Minibinder design against an Actinomycetes NUDIX hydrolase

The site on this NUDIX hydrolase from Actinomycetes posed a mixed chemical problem. Its strands and loops placed acidic side chains and polar backbone next to small hydrophobic residues, and a helical minibinder of 94 residues had to accommodate both. All structures and outcomes described here were computed, and no affinity was measured.

Target sequence: MHEPDAAWRTRFPDLFSETYVAYAGCRTSFTTAAAPDPLVSRLHVVAVTPGGHVVVCRSDQDHRFLPGGTREPGETLLALARRELLEEAGAELVGDLRHVGSHVADSDRPAPYRPHLPHPQAHWSWAVADVRLAGAPTNPDDGETVVEVLTLPPHEATDYLEVHDPVHAAIVRLAGAMGLLAA

Starting binder: MSEKEKEFEKLRKEYKEKLNEYFMKLMEYQQGKKSIEIIEELLKILIEIIELLKKMVEYAENEKERRLQARRFVVMLKEFLEFAEEYEKMKKEQ

Structure prediction before any mutation:
């Protein structure tokens, strides 16, 4: 059940490099190890349609991303995924999440971003989920506003994401290499 | 909440409503027959969105908010230009 991060690091060296995320004040490192649930503060999802296509989003700020976001107080990871998929992609979650990995984020700030979030360490997790498209994203007022939702074959999804966010593209590639994207 | 803040909030709600209208029309365009009429509707909605964003820049309470609305303005202008190019392409094919 354990593939060592050393093997994945060889194939995905940039993903596993330690990085400082200035806007969050966090030093991050990546691991495929299971995340302790109380430390998971964010979740993003490689959402896969029945045809094996990956759901990708673009905002009114031209950011390209996998659906996901920050955990709400008392929210389970499954509830978080379900909520963000509807909000950002108009997609209904089918079944359970399958873990890909996490950025382990160590904050240099005196307090958490929001009172309920773990601090000083949090996990920003990534998972694969099966979905069915149900309609337009709900785009609530308190989030980034989605203007485009596409379903693309995995290689096209990585090209789409790479334009703006190499990390999201790398996660799709890693999920594929793990065999998690097979429809 | 100040009168300026109330006006900005009203504009933000209008922007959100128009952007949802745009997205629904965009889905119709992407999933159905791509017609010059749908492109004309998309262009009209985008003009309204762009005008709302211009007002939101004027009513923004601080520089951070102003930059956000300006970024949105550039993104939506880019969308308008792309559909304007598609419109001209379809007109030539008629």
């Amino acid at each position: 059940m354990h593939e060592p991060d050393a093997a994945w690091r060889t194939r995905f060296p940039d993903l596993f490099s330690e990085t400082y995320v200035a806007y969050a004040g966090c030093r991050t490192s990546f691991t495929t190890a299971a995340a302790p649930d109380p430390l998971v503060s964010r979740l993003h999802v490689v959402a896969v349609t029945p045809g094996g296509h990956v759901v990708v989003c673009r905002s009114d700020q031209d950011h390209r991303f996998l659906p996901g976001g920050t955990r709400e107080p008392g929210e389970t990871l499954l509830a978080l995924a379900r909520r963000e998929l509807l909000e950002e992609a108009g997609a209904e979650l089918v079944g359970d999440l399958r873990h890909v990995g996490s950025h382990v984020a160590d904050s240099d700030r005196p307090a958490p971003y929001r009172p309920h979030l773990p601090h000083p360490q949090a996990h920003w997790s990534w998972a694969v989920a099966d979905v069915r498209l149900a309609g337009a994203p709900t785009n609530p007022d308190d989030g980034e506003t989605v203007v485009e939702v596409l379903t693309l074959p995995p290689h096209e999804a990585t090209d789409y994401l790479e334009v703006h966010d190499p990390v999201h593209a790398a996660i799709v590639r890693l999920a594929g290499a793990m065999g998690l994207l097979a429809a | 909440m100040s009168e300026k803040e109330k006006e900005f909030e009203k504009l933000r709600k209008e922007y959100k409503e128009k952007l949802n209208e745009y997205f629904m029309k965009l889905m119709e365009y992407q999933q159905g027959k791509k017609s010059i009429e749908i492109i004309e509707e998309l262009l009209k909605i985008l003009i309204e969105i762009i005008e709302l964003l211009k007002k939101m820049v004027e009513y923004a309470e601080n520089e951070k908010e102003r930059r956000l609305q300006a970024r949105r303005f550039v993104v939506m202008l880019k969308e308008f230009l792309e559909f304007a190019e598609e419109y001209e392409k379809m007109k030539k094919e008629q």

The binder faced the site with its first and third helices. Each mutant was made from the current lead, the best design up to that point, and compared with it. Edited residues always belong to the binder, and the partners they touched belong to the target.

The first mutant changed glutamate 17 to alanine and arginine 67 to valine, neither of which had steady contact with the target. It scored above the starting design and became the current lead. The new side chains also stayed clear of the target, although binder Met76 now packed against target Val147. Any benefit was probably indirect.

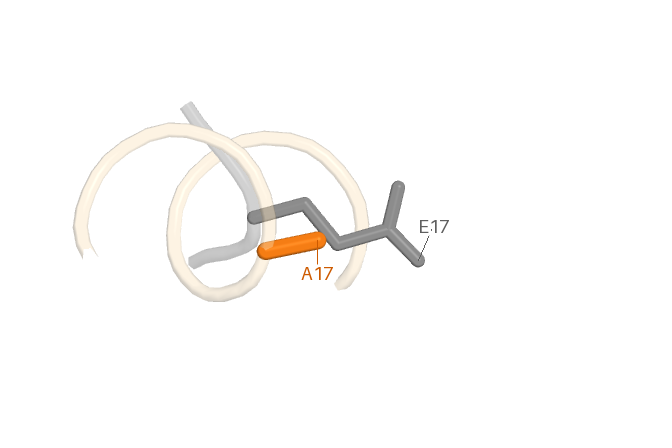
Glutamate 17 to alanine, with no target residue near enough to draw; close-ups show old side chains in gray, new ones in orange and target residues in blue. Only one of the repeated predictions is pictured each time, with dashes for its possible hydrogen bonds; the text goes by what most predictions agree on, which may be fewer bonds.

Phenylalanine 23 to glutamate was paired with arginine 72 to tryptophan. Phe23 had rested on Ala136, Pro137 and the stretch from Val146 to Glu148, while Arg72 formed a salt bridge with Asp60. The mutant scored far below the lead, and the model could not place it reliably. A charge on a largely hydrophobic patch and a lost salt bridge were both plausible causes.

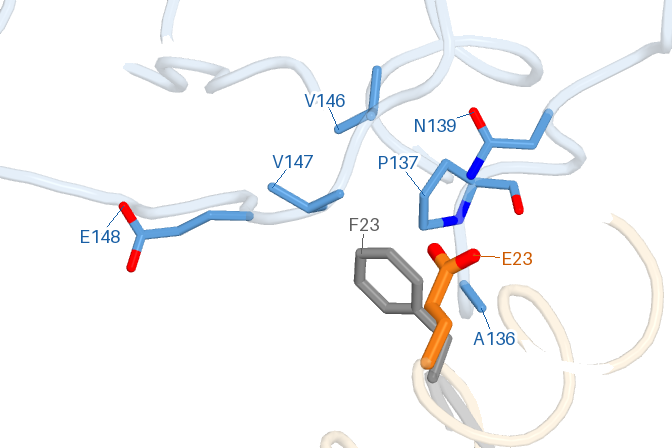
Phenylalanine 23 to glutamate, overlaid on the lead's pose near target Ala136, Pro137, Val147 and Glu148.

On the third helix, arginine 71 to histidine, valine 75 to tyrosine and lysine 78 to tyrosine came together. Arg71 had leaned on Gln61, Val75 had covered Asp60 to Asp62, and Lys78 had grazed Asp62. By the model, this mutant was much less likely to bind. No dependable pose emerged, perhaps because the rings crowded the acidic turn or because positive charge was removed beside it.

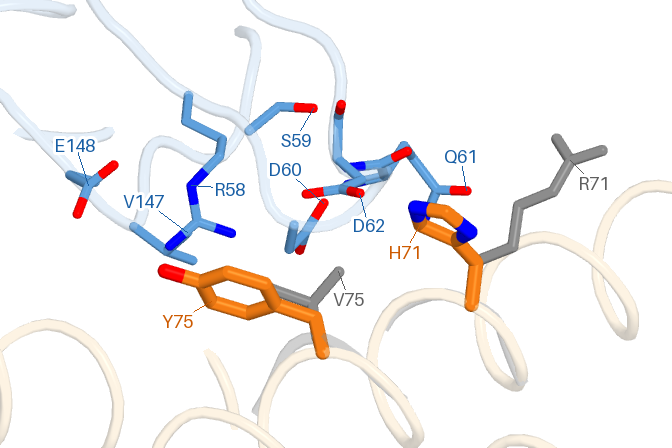
Valine 75 to tyrosine and arginine 71 to histidine, overlaid on the lead's pose beside target Arg58 to Asp62.

Another mutant combined lysine 16 to glutamine with leucine 68 to threonine. Lys16 had hydrogen bonded to Thr145 and the backbone of Asn139 and Pro140. Leu68 had packed on Gln61 and shared a backbone hydrogen bond with it. The pair scored far below the lead and left the placement uncertain, with neither edit separable as the cause.

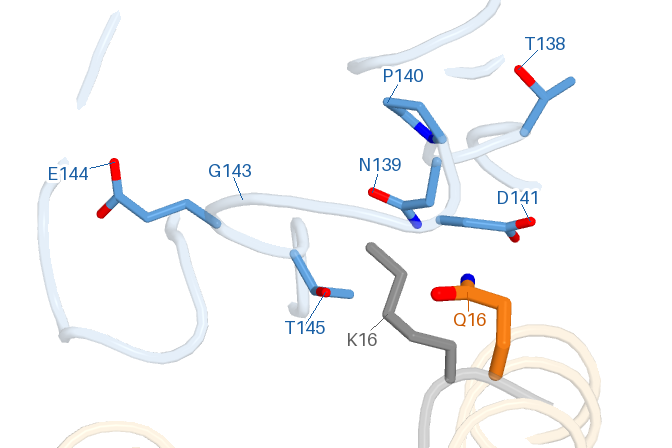
Lysine 16 to glutamine beside target Asn139, Pro140, Asp141 and Thr145.

Lysine 16 to methionine altered only the residue that bonded to Asn139, Pro140 and Thr145. This mutant also fell far below the lead, without a trustworthy pose. Methionine has similar reach but no amino group, which suggested that this target loop needed lysine's charged, hydrogen-bonding tip.

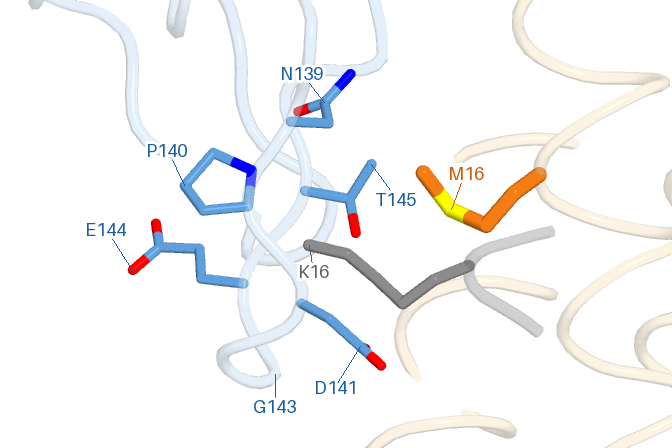
Lysine 16 to methionine beside target Asn139, Pro140, Asp141 and Thr145.

Leucine 68 to valine shortened the side chain lying against Gln61. The model judged this mutant more likely to bind, and it became the current lead. Val68 kept the backbone hydrogen bond and gave up the packing. That packing was evidently dispensable, although the contacts did not explain the gain.

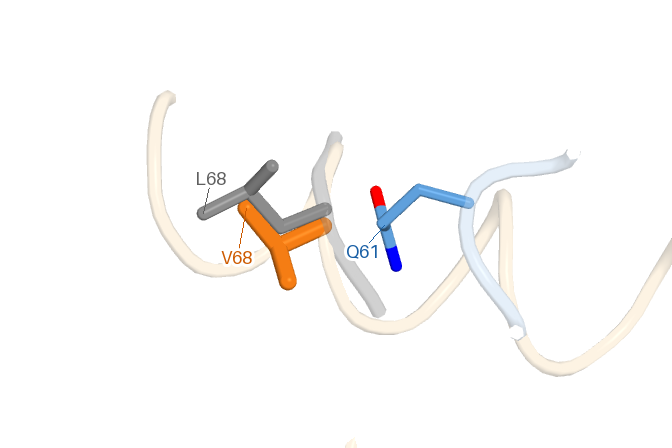
Leucine 68 to valine next to target Gln61.

Methionine 27 to glutamine, isoleucine 38 to methionine and valine 75 to threonine were then combined. Met27 had packed on Gly135 and Ala136, and Val75 on Asp60 and Asp62, whereas Ile38 had no steady partner. The mutant scored below the lead. Thr75 hydrogen bonded to the Asp60 backbone, but neither Gln27 nor Met38 held a contact. Binder Phe23 lost Val146, and binder Val68 and Arg72 lost their backbone bonds to the target, suggesting a looser fit along both helices.

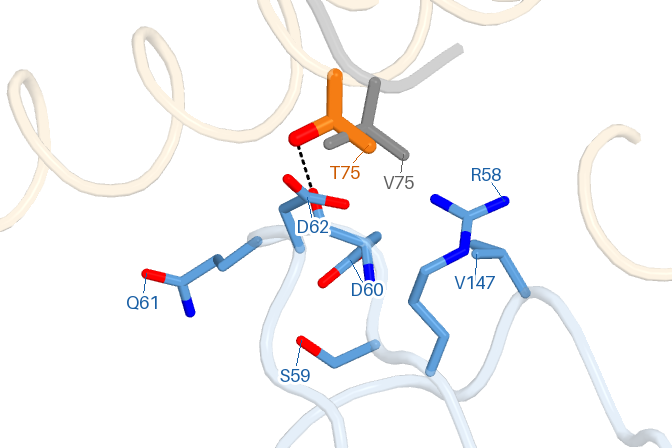
Valine 75 to threonine beside target Asp60, Gln61 and Asp62.

Arginine 12 to tyrosine and arginine 72 to valine replaced residues that formed salt bridges with Asp141 and Asp60, respectively. Arg72 had also packed on Asp60 and bonded to it backbone to backbone. This mutant was far less likely to bind, by the model, and had no convincing pose. Losing charge pairing on both helices probably hurt, though the shares were unclear.

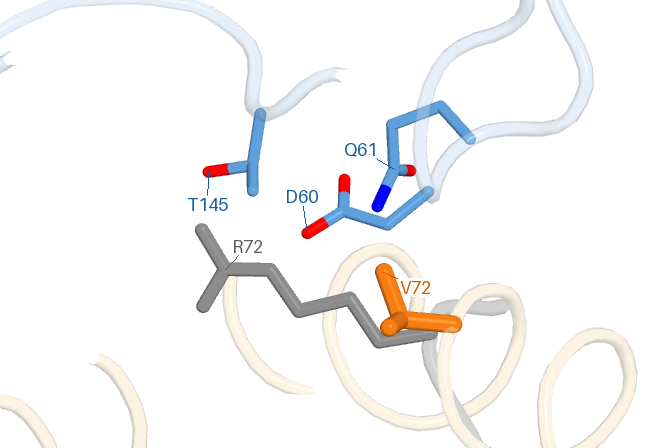
Arginine 72 to valine, overlaid on the lead's pose near target Asp60, Gln61 and Thr145.

Methionine 27 to glutamine returned alone, again replacing the side chain that lay on Gly135 and Ala136. It scored far below the lead. Gln27 hydrogen bonded to the backbone of both residues, but these bonds apparently did not make up for the nonpolar packing. The contacts left unexplained why the earlier combination containing this edit had suffered less.

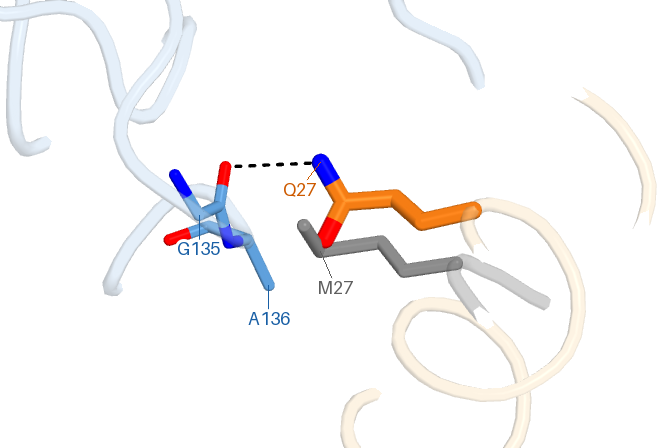
Glutamine in place of methionine 27, beside target Gly135 and Ala136.

Lysine 16 to glutamine was next joined by methionine 27 to threonine. Lys16 had engaged Asn139, Pro140 and Thr145, and Met27 had covered Gly135 and Ala136. The result was far below the lead, with no reliable placement. This fitted the single edits at both positions, since the charged tip and the long nonpolar side chain were both gone.

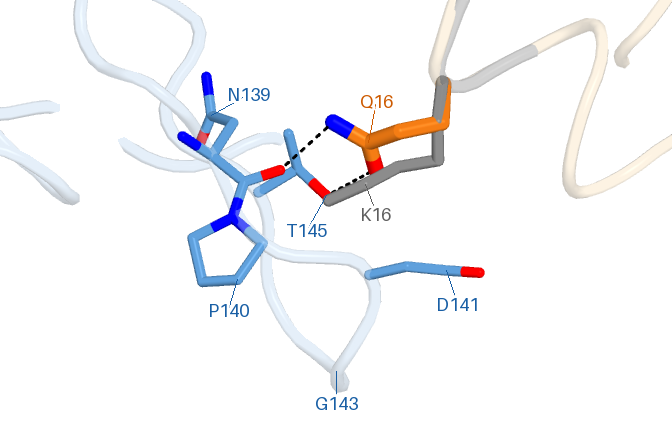
Lysine 16 to glutamine near target Asn139, Pro140, Asp141 and Thr145.

One mutant carried tyrosine 15 to glutamate, phenylalanine 23 to leucine and valine 68 to isoleucine. Tyr15 had hydrogen bonded to Asp60, Phe23 had spanned Ala136, Pro137 and Val146 to Val149, and Val68 had a backbone bond with Gln61. Its predicted chance of binding was much lower. Ile68 kept its bond, but Glu15 had no steady partner and Leu23 reached only Pro137 and Val147. Binder Leu19 also lost Val147, and binder Lys16 traded Pro140 and Thr145 for Asp141. Thinner hydrophobic coverage and an acid near Asp60 could each have contributed.

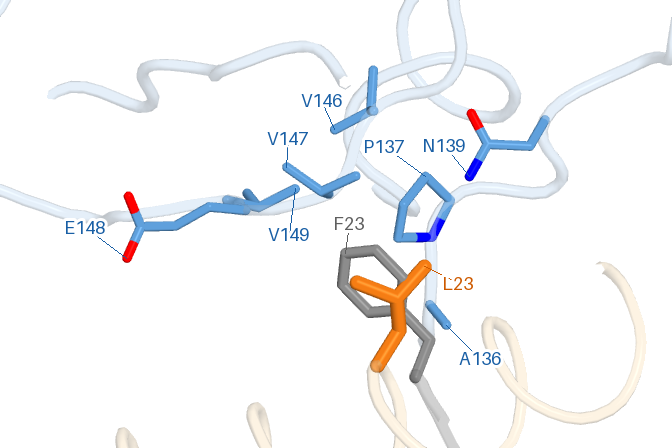
Phenylalanine 23 to leucine among target Ala136, Pro137 and Val146 to Val149.

Glutamine 30 to asparagine, valine 75 to threonine and glutamate 79 to aspartate followed. Gln30 had no steady contact, Val75 packed on Asp60 and Asp62, and Glu79 formed a salt bridge with Arg58 while lying near the like-charged Glu148. The mutant scored above the lead and replaced it. Asn30 hydrogen bonded to Glu148 and touched Leu150, Thr75 added bonds to the Asp60 and Asp62 backbone, and Asp79 kept the salt bridge without approaching Glu148.

Binder Tyr22 and Leu26 also gained packing on target Val147 and Glu148, respectively. Binder Lys16 exchanged its bonds to Pro140 and Thr145 for a salt bridge with Asp141, and Met27 left Gly135. Better polar pairing and less repulsion probably helped, but no edit could be credited alone, and Thr75 had already appeared in a weaker mutant.

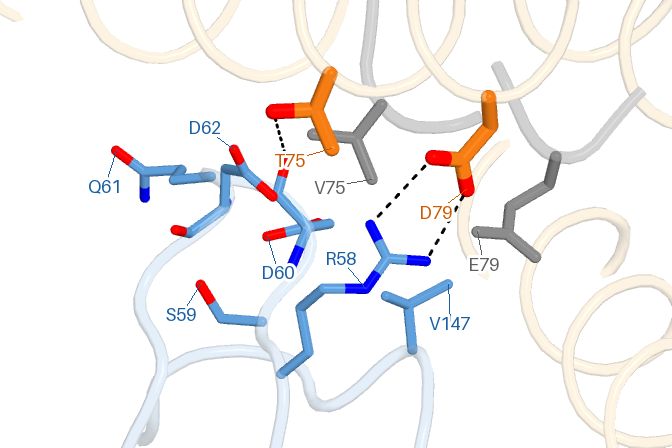
Valine 75 to threonine and glutamate 79 to aspartate beside target Arg58, Asp60 and Asp62.

Leucine 26 to tyrosine and arginine 71 to lysine changed residues packed on Glu148 and Gln61, respectively. The model rated this mutant less likely to bind. Both contacts survived, Tyr26 added a hydrogen bond to Glu148, and binder Lys16 regained its bond to Thr145. However, binder Asn30 lost its bond to Glu148 and Tyr22 left Val147, so the ring may have displaced its neighbors.

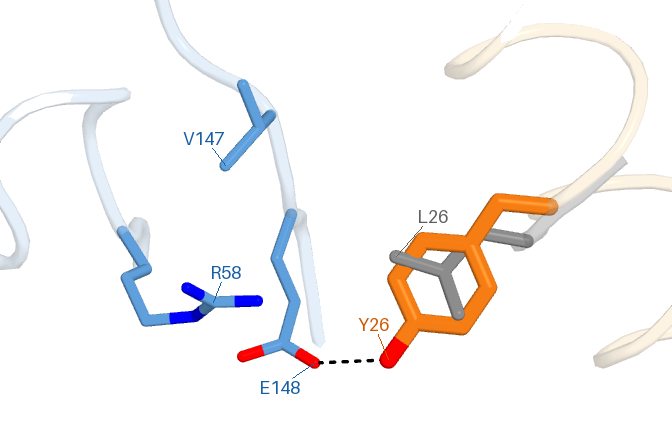
Leucine 26 to tyrosine near target Arg58, Val147 and Glu148.

Leucine 26 to tyrosine was also made alone, at the same contact with Glu148. It too scored below the lead. Tyr26 again bonded to Glu148 while the Asn30 and Tyr22 contacts disappeared. The tyrosine was therefore sufficient for a loss, probably because its new bond cost more than it supplied.

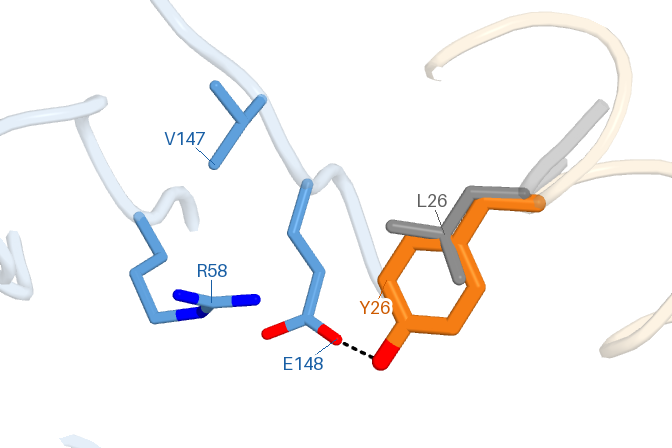
The single edit of leucine 26 to tyrosine, with target Arg58, Val147 and Glu148.

Arginine 12 to tyrosine altered a residue that by now only brushed Asp141. The mutant scored about level with the lead, which was retained. Tyr12 made equally little contact. This pointed toward Arg72 as the larger loss in the earlier pairing, although Arg12 had still formed a salt bridge then.

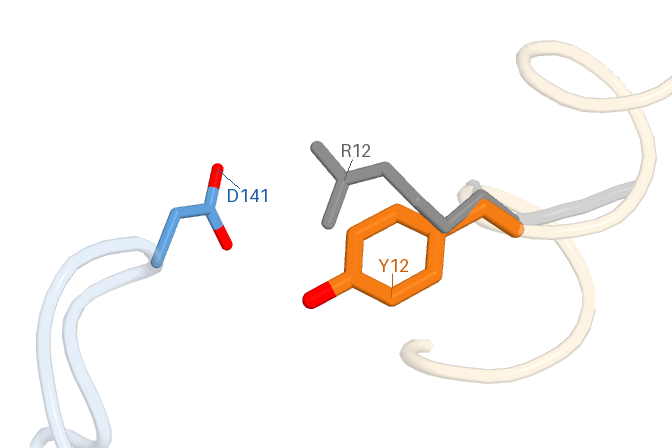
Arginine 12 to tyrosine near target Asp141.

Lysine 16 to isoleucine, phenylalanine 23 to aspartate and arginine 72 to lysine were made together. Lys16 had paired with Asp141 and packed on Thr145, Phe23 had covered Ala136, Pro137 and Val147 to Val149, and Arg72 had paired with Asp60. The mutant scored far below the lead. It adopted a different pose, with Ile16 on Leu133, Asp23 on Pro50 and Lys72 on Leu150, suggesting that too little remained to hold the original one.

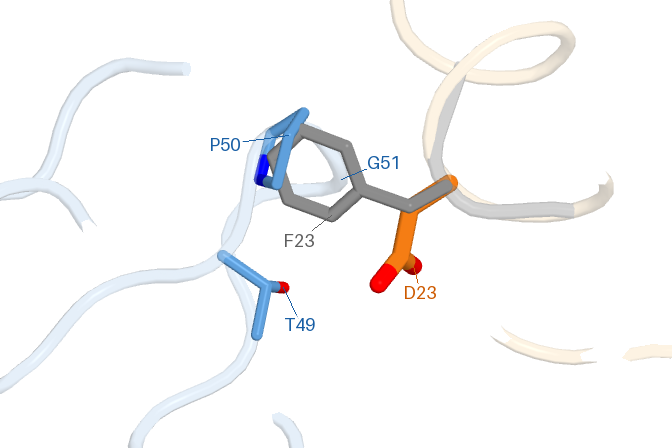
Phenylalanine 23 to aspartate near target Thr49, Pro50 and Gly51, with the earlier binder superimposed on the mutant's pose.

The best design overall carried Ala17, Asn30, Val67, Val68, Thr75 and Asp79. It scored far above the starting binder, and its interface was predicted with confidence.

Final binder: MSEKEKEFEKLRKEYKAKLNEYFMKLMEYNQGKKSIEIIEELLKILIEIIELLKKMVEYAENEKERVVQARRFVTMLKDFLEFAEEYEKMKKEQ

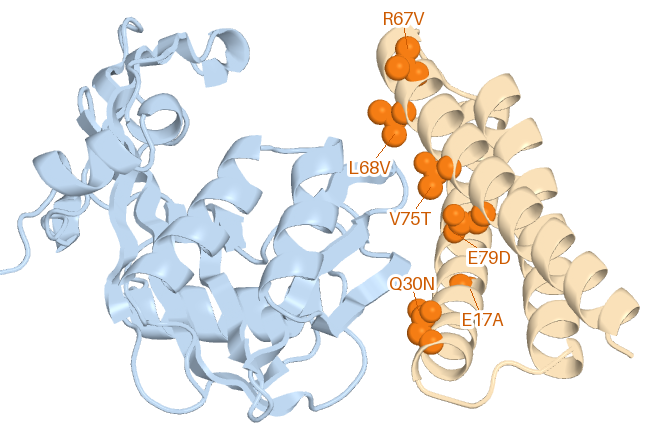
The final complex, with the target in pale blue, the binder in pale orange and side chains that differ from the start as orange spheres.

The predictions favored a hydrophobic center flanked by matched charges. On the binder's first helix, this meant a broad aromatic ring at Phe23 over target Ala136, Pro137 and Val147 to Val149, supported by Leu19 and Tyr22. Lys16 supplied a positive tip for the target's Asp141 loop, Tyr15 bonded to target Asp60, and Leu26 left room for Asn30 to reach target Glu148. On the third helix, binder Arg72, Lys78 and Asp79 paired with target Asp60, Asp62 and Arg58, respectively. Small Thr75 bonded to that turn's backbone, while Arg71 and compact Val68 suited the region by target Gln61.

The model disfavored methionine at binder position 16, tyrosine at 26 and glutamine at 27, each tested alone. Acidic or smaller residues at 23, replacements for Arg72 and rings along the third helix also fared poorly, though only in combinations. An added hydrogen bond was not favored when it displaced existing packing or bonds.